Designing an antibody Fv against RelE

The target is the addiction module toxin RelE from Lactobacillaceae: MYAVKYEPQFKKDYKKFKKDHPELIKDFKNTVNQLVNKGKVGDGYDLHPLDKRGGNCSGHFDYHLSDGKVDVVVIYKPHKTNPIIRLVRIGNHGDLFEGKETY

The starting Fv, numbered sequentially along each chain, is: VH: EVQLVESGGGLVQPGGSLRLSCAASGFTFSNYTMNWVRQAPGKGLEWVSYISPLSSLIYYADSVKGRFTISRDNAKNSLYLQMNSLRAEDTAVYYCARLTRLRHGGRSGLVFDYWGQGTLVTVSS VL: DIVMTQSPLSLPVTPGEPASISCRSSQSLVNSQGNNLLDWYLQKPGQSPQLLIYLVSYRASGVPDRFSGSGSGTDFTLKISRVEAEDVGVYYCMQSLKGFTFGQGTRLEIK

This is the structural model for those sequences.
Amino acid sequence: MYAVKYEPQFKKDYKKFKKDHPELIKDFKNTVNQLVNKGKVGDGYDLHPLDKRGGNCSGHFDYHLSDGKVDVVVIYKPHKTNPIIRLVRIGNHGDLFEGKETY
Amino acid sequence: EVQLVESGGGLVQPGGSLRLSCAASGFTFSNYTMNWVRQAPGKGLEWVSYISPLSSLIYYADSVKGRFTISRDNAKNSLYLQMNSLRAEDTAVYYCARLTRLRHGGRSGLVFDYWGQGTLVTVSS
Amino acid sequence: DIVMTQSPLSLPVTPGEPASISCRSSQSLVNSQGNNLLDWYLQKPGQSPQLLIYLVSYRASGVPDRFSGSGSGTDFTLKISRVEAEDVGVYYCMQSLKGFTFGQGTRLEIK
């Protein structure tokens, strides 16, 4: 069992996500349940470690809650040694990656 | 091993209905977006419909909107296509296809990585 | 809507010789991150389609290195450096920027 913690920016992102994509709330909660029980989401969510230069993404992962016309991404950071996962961002892929460094 | 097996095709008159099924195995079906893609005899591929893992997002090609309904039963690992008001131009092999994201060097795109063998629907008087 | 146009539609090739297939889109396939969302599929006789190339130029798992893809924007090319008998089939390009649209297909045949 993993503890899931929410970063302050995630809480702001989540308010926008609920407003923009209320239909995906159930899907998001399902992925949080997978994180709690298994420490990761399943293969269909395209889990990917974030490697990068120019930004601090070491130890971060993303997964796609949805794909296609609506492309919503969740970014999280697992703790190195403890069963703790921090949710960092949620939102439209373009909004999270195009406009700003956020992690 | 990932497997997708379509069934329910057959001969039907114009205006009739058919229900296609796709049985999935070898992966966690409820985590994947699923699609129907069709191919008229001797013709190319045409995307038909899209359904997200929990059925929250559903899309149709304009040619089938209002006539076809995609659905899934995650408890049965099954994808469905209800086809109503069938027309001669709906004659095709119908493929069940799994959508996934592939990555390379920080880039990614959506692809159909597994396809069933297809089921033939013939709409003829 | 994005229209995908392939040429040639029929491509007879002598084994051991190169082949080249063109795909054009009616709109740029570059997304907001600068990625060209263009893929290639192969449908061998009597089989379902299979992924060949993704993101213009990257080979799917198990695809031989004689296959290569190139292009950007609206113009894309698939090349086979030395055609083998097992390469016979219909090749489709597909865009995934706005929904999914396949080209009309290029039938590669051995002369």

All structures and binding effects here come from computation rather than measurement.

Heavy Leu54, in CDR-H2, has no known contacts because the starting design cannot be placed reliably on the target. Is L54P predicted to compromise binding? Yes, it compromises it. The placement stays uncertain, so contacts offer no explanation, and the start remains the parent sequence.

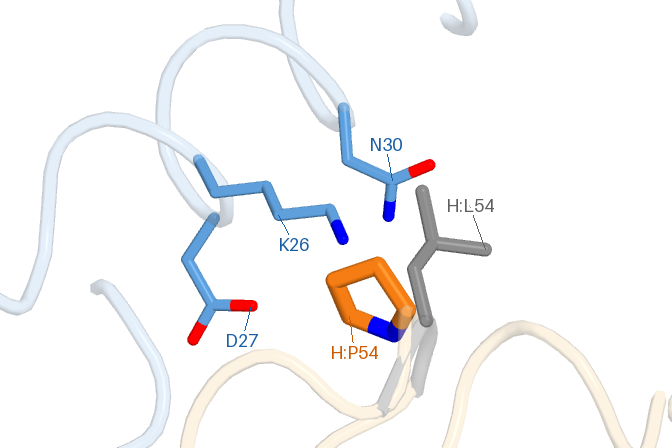
Heavy L54P near target Lys26, Asp27 and Asn30, with the old binder laid onto the new pose; close-ups show old side chains gray, new ones orange and target residues blue. In every panel, a dashed line is a polar contact in that particular model; only those that persist from model to model count as bonds in the text.

Heavy Arg103, in CDR-H3, likewise has no established partners. Does R103L make the modelled binder stickier? No, less sticky. This design also lacks a reliable pose, though losing a positive charge may be the cost.

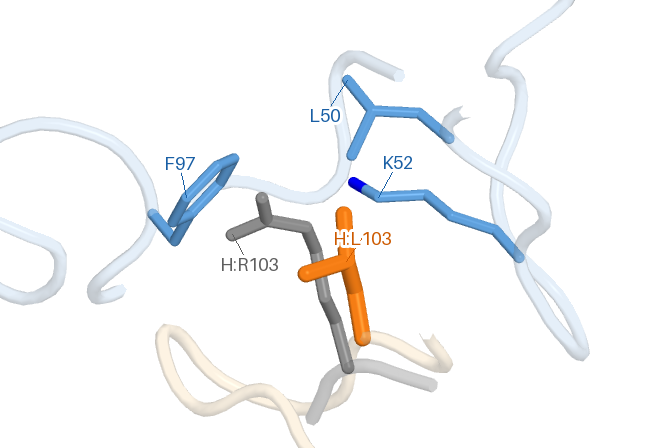
Heavy R103L near target Leu50, Lys52 and Phe97, with the old binder laid onto the new pose.

Neither heavy Asn31 in CDR-H1 nor heavy Leu57 in CDR-H2 has assignable contacts. Is the predicted interaction reinforced by N31D/L57R? Yes, likely reinforced, and this becomes the parent sequence. A credible pose emerges: heavy Asp31 hydrogen-bonds to target Gln34 and lies against Gly42 and Tyr45, while heavy Arg57 rests on target Glu23 and Leu24, forming a salt bridge with the glutamate. Either substitution, or both, could be responsible.

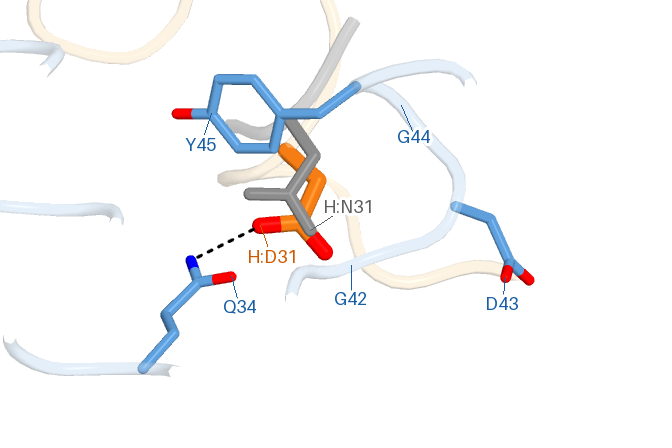
Heavy N31D with target Gln34, Gly42, Asp43, Gly44 and Tyr45.

Heavy Arg101, in CDR-H3, lies against target Asp46 and His64, hydrogen-bonds to the Ser66 backbone and forms a salt bridge with Asp71. Is predicted binding increased, decreased or unchanged by R101W? Decreased. The pose becomes unreliable, probably because a bulky, neutral ring cannot satisfy this acidic site.

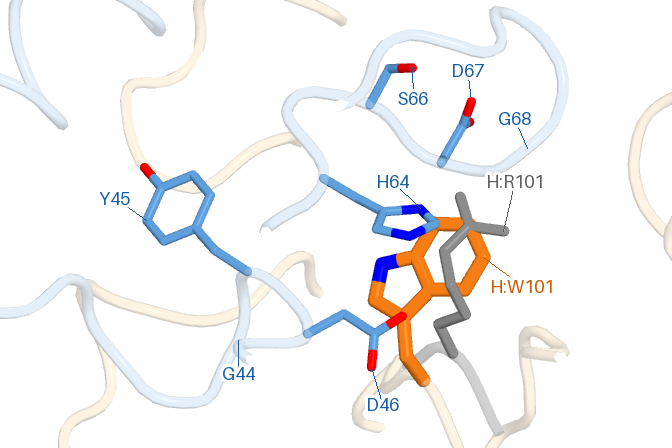
Heavy R101W with target residues including Asp46, His64, Ser66 and Asp67.

Heavy R101K keeps a positive charge at the position that pairs with target Asp71. Is it expected to compromise binding relative to the parent sequence? Yes, it does, and again no dependable pose results. Charge alone seems insufficient: lysine is shorter and lacks arginine's flat guanidinium group, which donates hydrogen bonds in several directions.

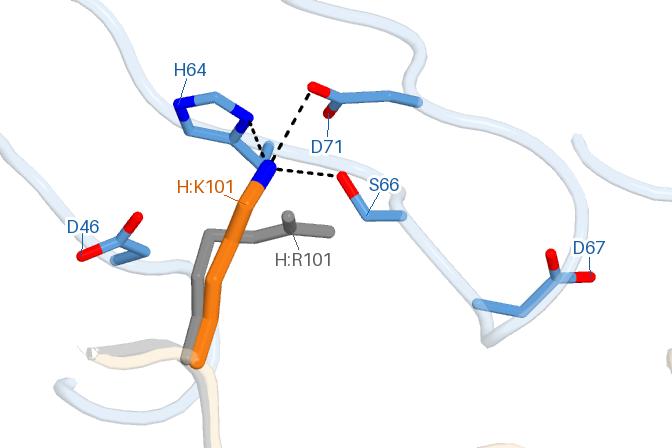
Heavy R101K with target Asp46, His64, Ser66, Asp67 and Asp71.

Heavy Tyr32, in CDR-H1, rests on target Asp43 and Gly44. Does Y32W make the binder stickier in the prediction? Yes, stickier, and it is carried forward. Tryptophan touches the same residues, perhaps covering the backbone exposed at the glycine more fully. The pose also shifts, which may contribute. Heavy Tyr50 trades its earlier contacts with target Asp67 for a hydrogen bond to that residue's backbone. Heavy Ser56 and Arg57 gain hydrogen bonds to the target's Glu23 backbone and His21, respectively, while heavy Asp31 leaves target Gly42.

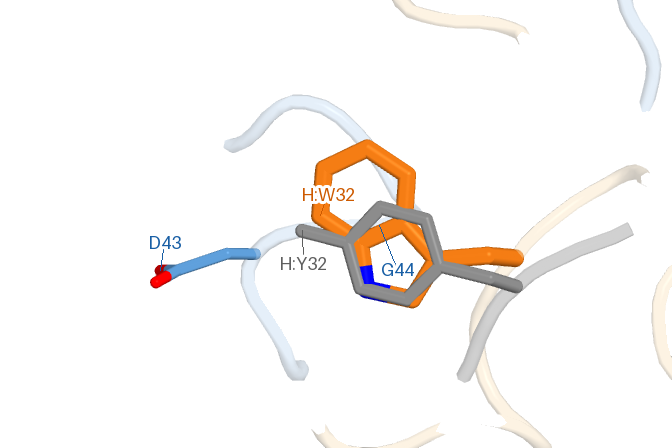
Heavy Y32W with target Asp43 and Gly44.

In this parent sequence, heavy Arg101 still touches target His64 and now forms salt bridges with Asp46, Asp67 and Asp71. Is the modelled interaction reinforced by R101W here? No, likely undermined severely. No trustworthy pose remains, plausibly because the clustered aspartates lose their shared positive partner.

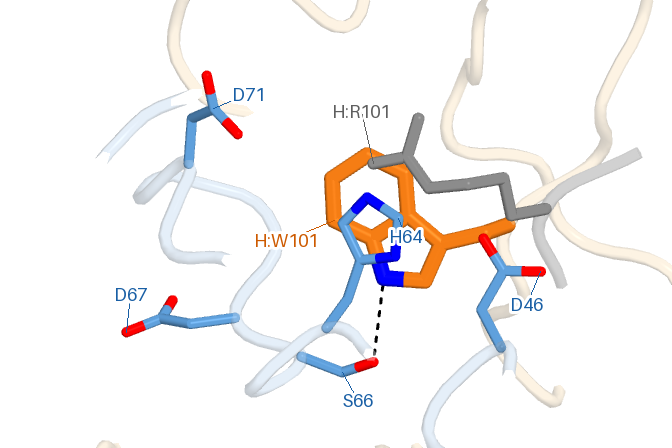
Heavy R101W with target Asp46, His64, Ser66, Asp67 and Asp71.

With heavy Arg101 bridging those same target aspartates, how does R101K affect predicted binding? It is greatly decreased, and the design cannot be placed reliably. Lysine's compact amino group probably cannot span the cluster as arginine does.

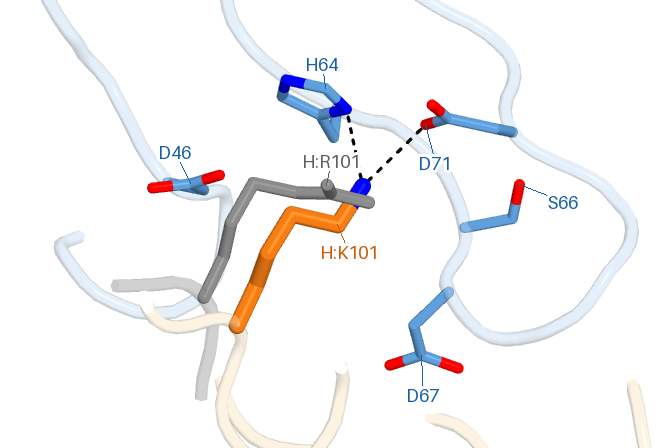
Heavy R101K beside target Asp46, His64, Ser66, Asp67 and Asp71.

Heavy Leu54 lies along a target helix at Lys26, Asp27 and Asn30, and its own backbone hydrogen-bonds to Lys26. Is L54N predicted to compromise binding? Yes, badly, leaving the pose uncertain. Although these target residues are polar, their carbon portions may suit leucine better than a small amide that is costly to strip of water.

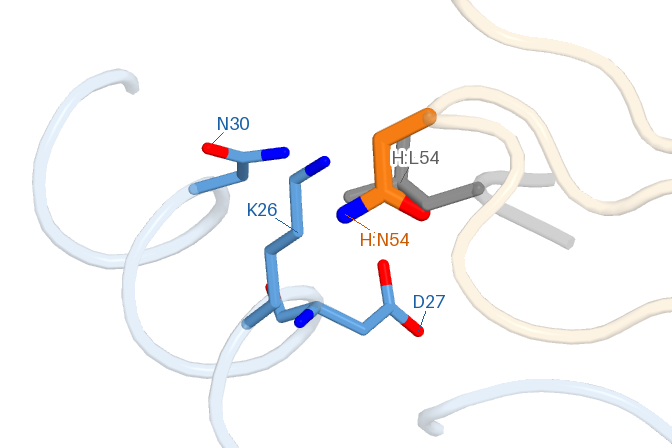
Heavy L54N with target Lys26, Asp27 and Asn30.

Heavy Trp32 covers target Asp43 and Gly44. Does W32D make the modelled binder stickier? No, far less sticky. There is no reliable pose to inspect, but aspartate removes the aromatic surface and could be repelled by target Asp43.

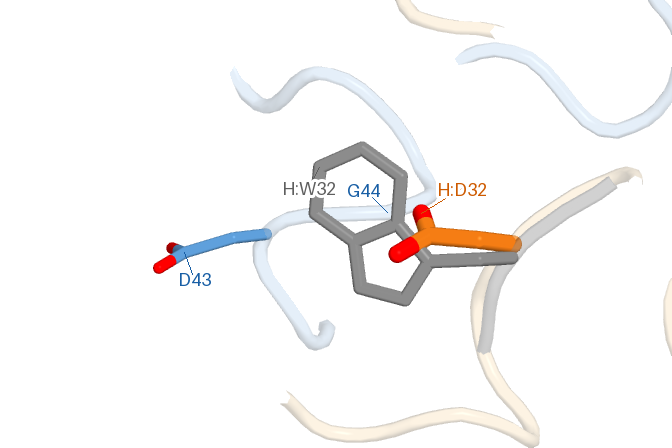
Heavy W32D near target Asp43 and Gly44, with the variant laid onto the earlier design's pose.

Beside heavy Leu54 on the target helix, heavy Ser56 hydrogen-bonds to target Asp27 and the Glu23 backbone. Is the predicted interaction reinforced by L54M/S56M? No, likely undermined. Heavy Met54 keeps leucine's packing partners but loses the backbone hydrogen bond, and heavy Met56 leans on target Glu23 and Lys26 without serine's bonds. Heavy Tyr50 and Arg57 also lose polar contacts, while heavy Thr33 and Leu99 pick up target Asp67 and heavy Asp31 regains target Gly42. The lost polar contacts probably outweigh these gains, though neither substitution can be blamed individually.

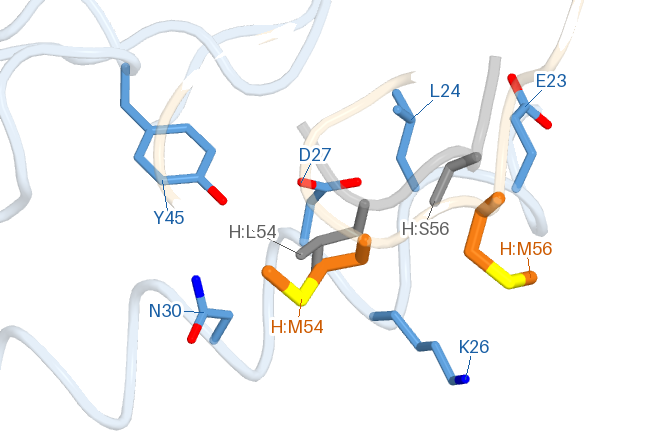
Heavy L54M/S56M with target Glu23, Leu24, Lys26, Asp27, Asn30 and Tyr45.

Heavy W32K puts a positive charge where tryptophan meets target Asp43 and Gly44. Is predicted binding increased, decreased or unchanged? Sharply decreased, with no dependable pose. Since both charges fare poorly and tyrosine is tolerated, this position appears to need an aromatic face.

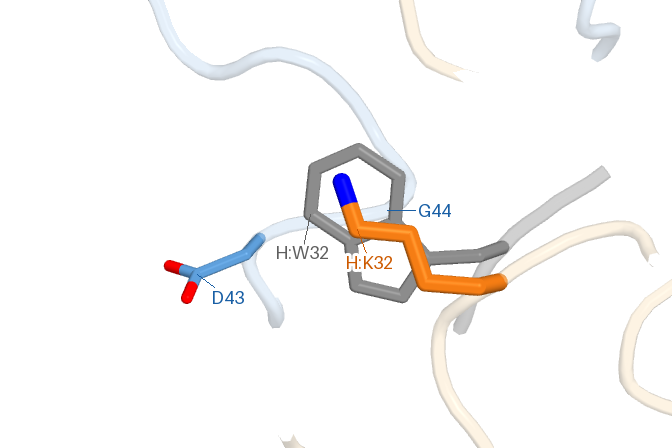
Heavy W32K with target Asp43 and Gly44.

Heavy Pro53, in CDR-H2, only grazes target Tyr45. Is P53K expected to compromise binding? No, it is an improvement and becomes the parent sequence. Lysine lies against target Tyr45, hydrogen-bonds to the Gly44 backbone and forms a salt bridge with Asp67, while heavy Arg101 gains a hydrogen bond to target His64. Reaching this acidic patch seems to outweigh the contacts lost between heavy Arg57 and target His21, heavy Arg103 and target Asp62, and light Gln33 and target His93.

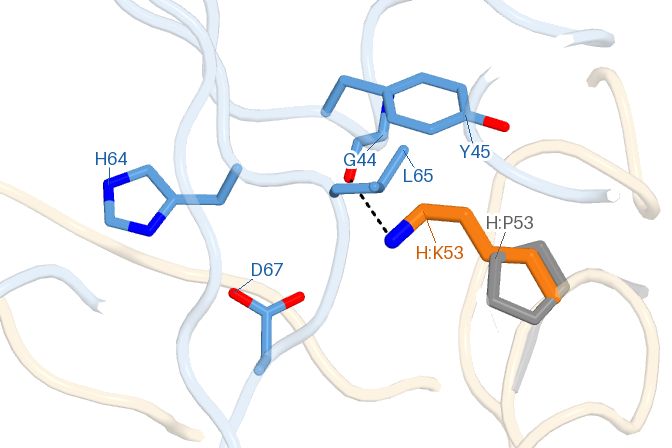
Heavy P53K with target Gly44, Tyr45, His64, Leu65 and Asp67.

Heavy Arg57 forms a salt bridge with target Glu23 and touches Leu24 and Val70. Does R57L, restoring the original residue, make the modelled binder stickier? Yes, stickier, and it is kept. Leucine packs against all three, though the salt bridge disappears, as does heavy Asp31's hydrogen bond to target Gln34. In this setting, a nonpolar match for target Leu24 and Val70 is apparently worth more than the charge pair.

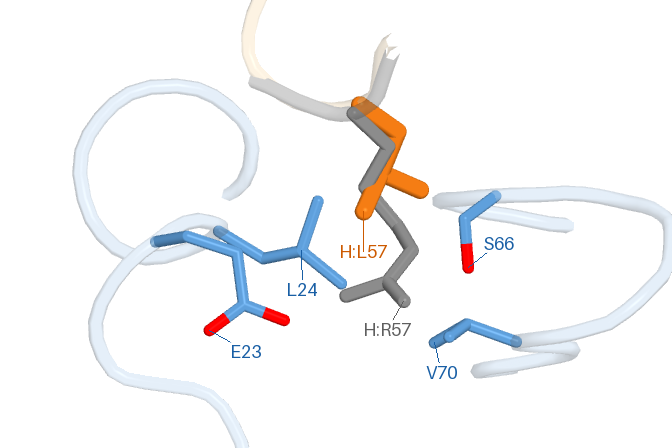
Heavy R57L with target Glu23, Leu24, Ser66 and Val70.

Heavy Leu110, in CDR-H3, rests on target Asp67. Is the predicted interaction reinforced by L110F? No, likely left about as is, so leucine stays. Phenylalanine additionally reaches target Gly68, and heavy Thr33 gains a hydrogen bond to target Asp67. However, heavy Arg101 loses its salt bridge to that aspartate and heavy Leu57 leaves target Glu23, so gains and losses may cancel.

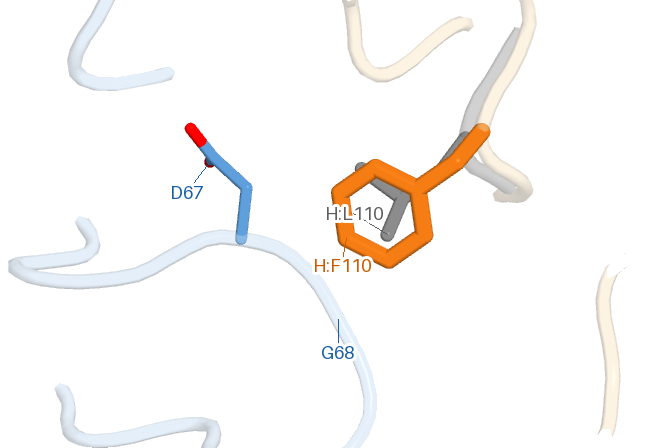
Heavy L110F with target Asp67 and Gly68.

The best design overall carries heavy N31D/Y32W/P53K, has a confidently modelled interface and is predicted to bind far better than the start: VH: EVQLVESGGGLVQPGGSLRLSCAASGFTFSDWTMNWVRQAPGKGLEWVSYISKLSSLIYYADSVKGRFTISRDNAKNSLYLQMNSLRAEDTAVYYCARLTRLRHGGRSGLVFDYWGQGTLVTVSS VL: DIVMTQSPLSLPVTPGEPASISCRSSQSLVNSQGNNLLDWYLQKPGQSPQLLIYLVSYRASGVPDRFSGSGSGTDFTLKISRVEAEDVGVYYCMQSLKGFTFGQGTRLEIK

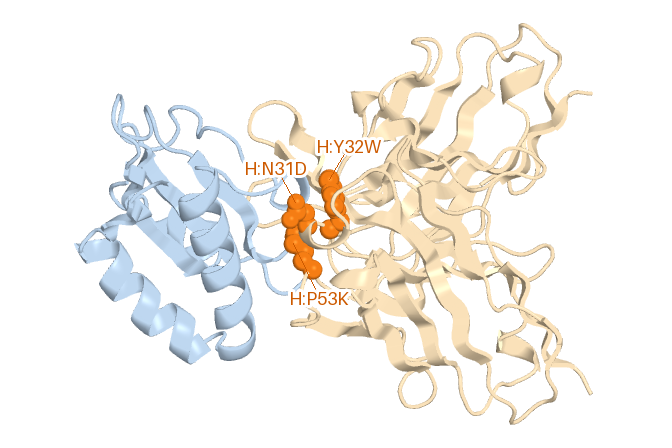
The final complex, with the target pale blue, the binder pale orange and side chains that differ from the start as orange spheres.

For this target, the predictions favor heavy-chain positive charges directed at its aspartates. Heavy Arg101 serves target Asp46, Asp67 and Asp71, heavy Lys53 reaches target Asp67, and heavy Arg103 engages target Asp46 and His48. Over the target's Gly42 to Tyr45 stretch, they favor a large aromatic at heavy 32, accompanied by heavy Asp31, whose individual contribution is untested. Along the target helix, they favor leucine at heavy 54, a small hydrogen-bonding serine at heavy 56, and leucine at heavy 57 against target Leu24 and Val70.

The predictions argue against lysine or tryptophan at heavy 101, leucine at heavy 103, either charge at heavy 32, proline or asparagine at heavy 54, and paired methionines at heavy 54 and 56. Extra bulk at heavy 110 brings no clear predicted gain.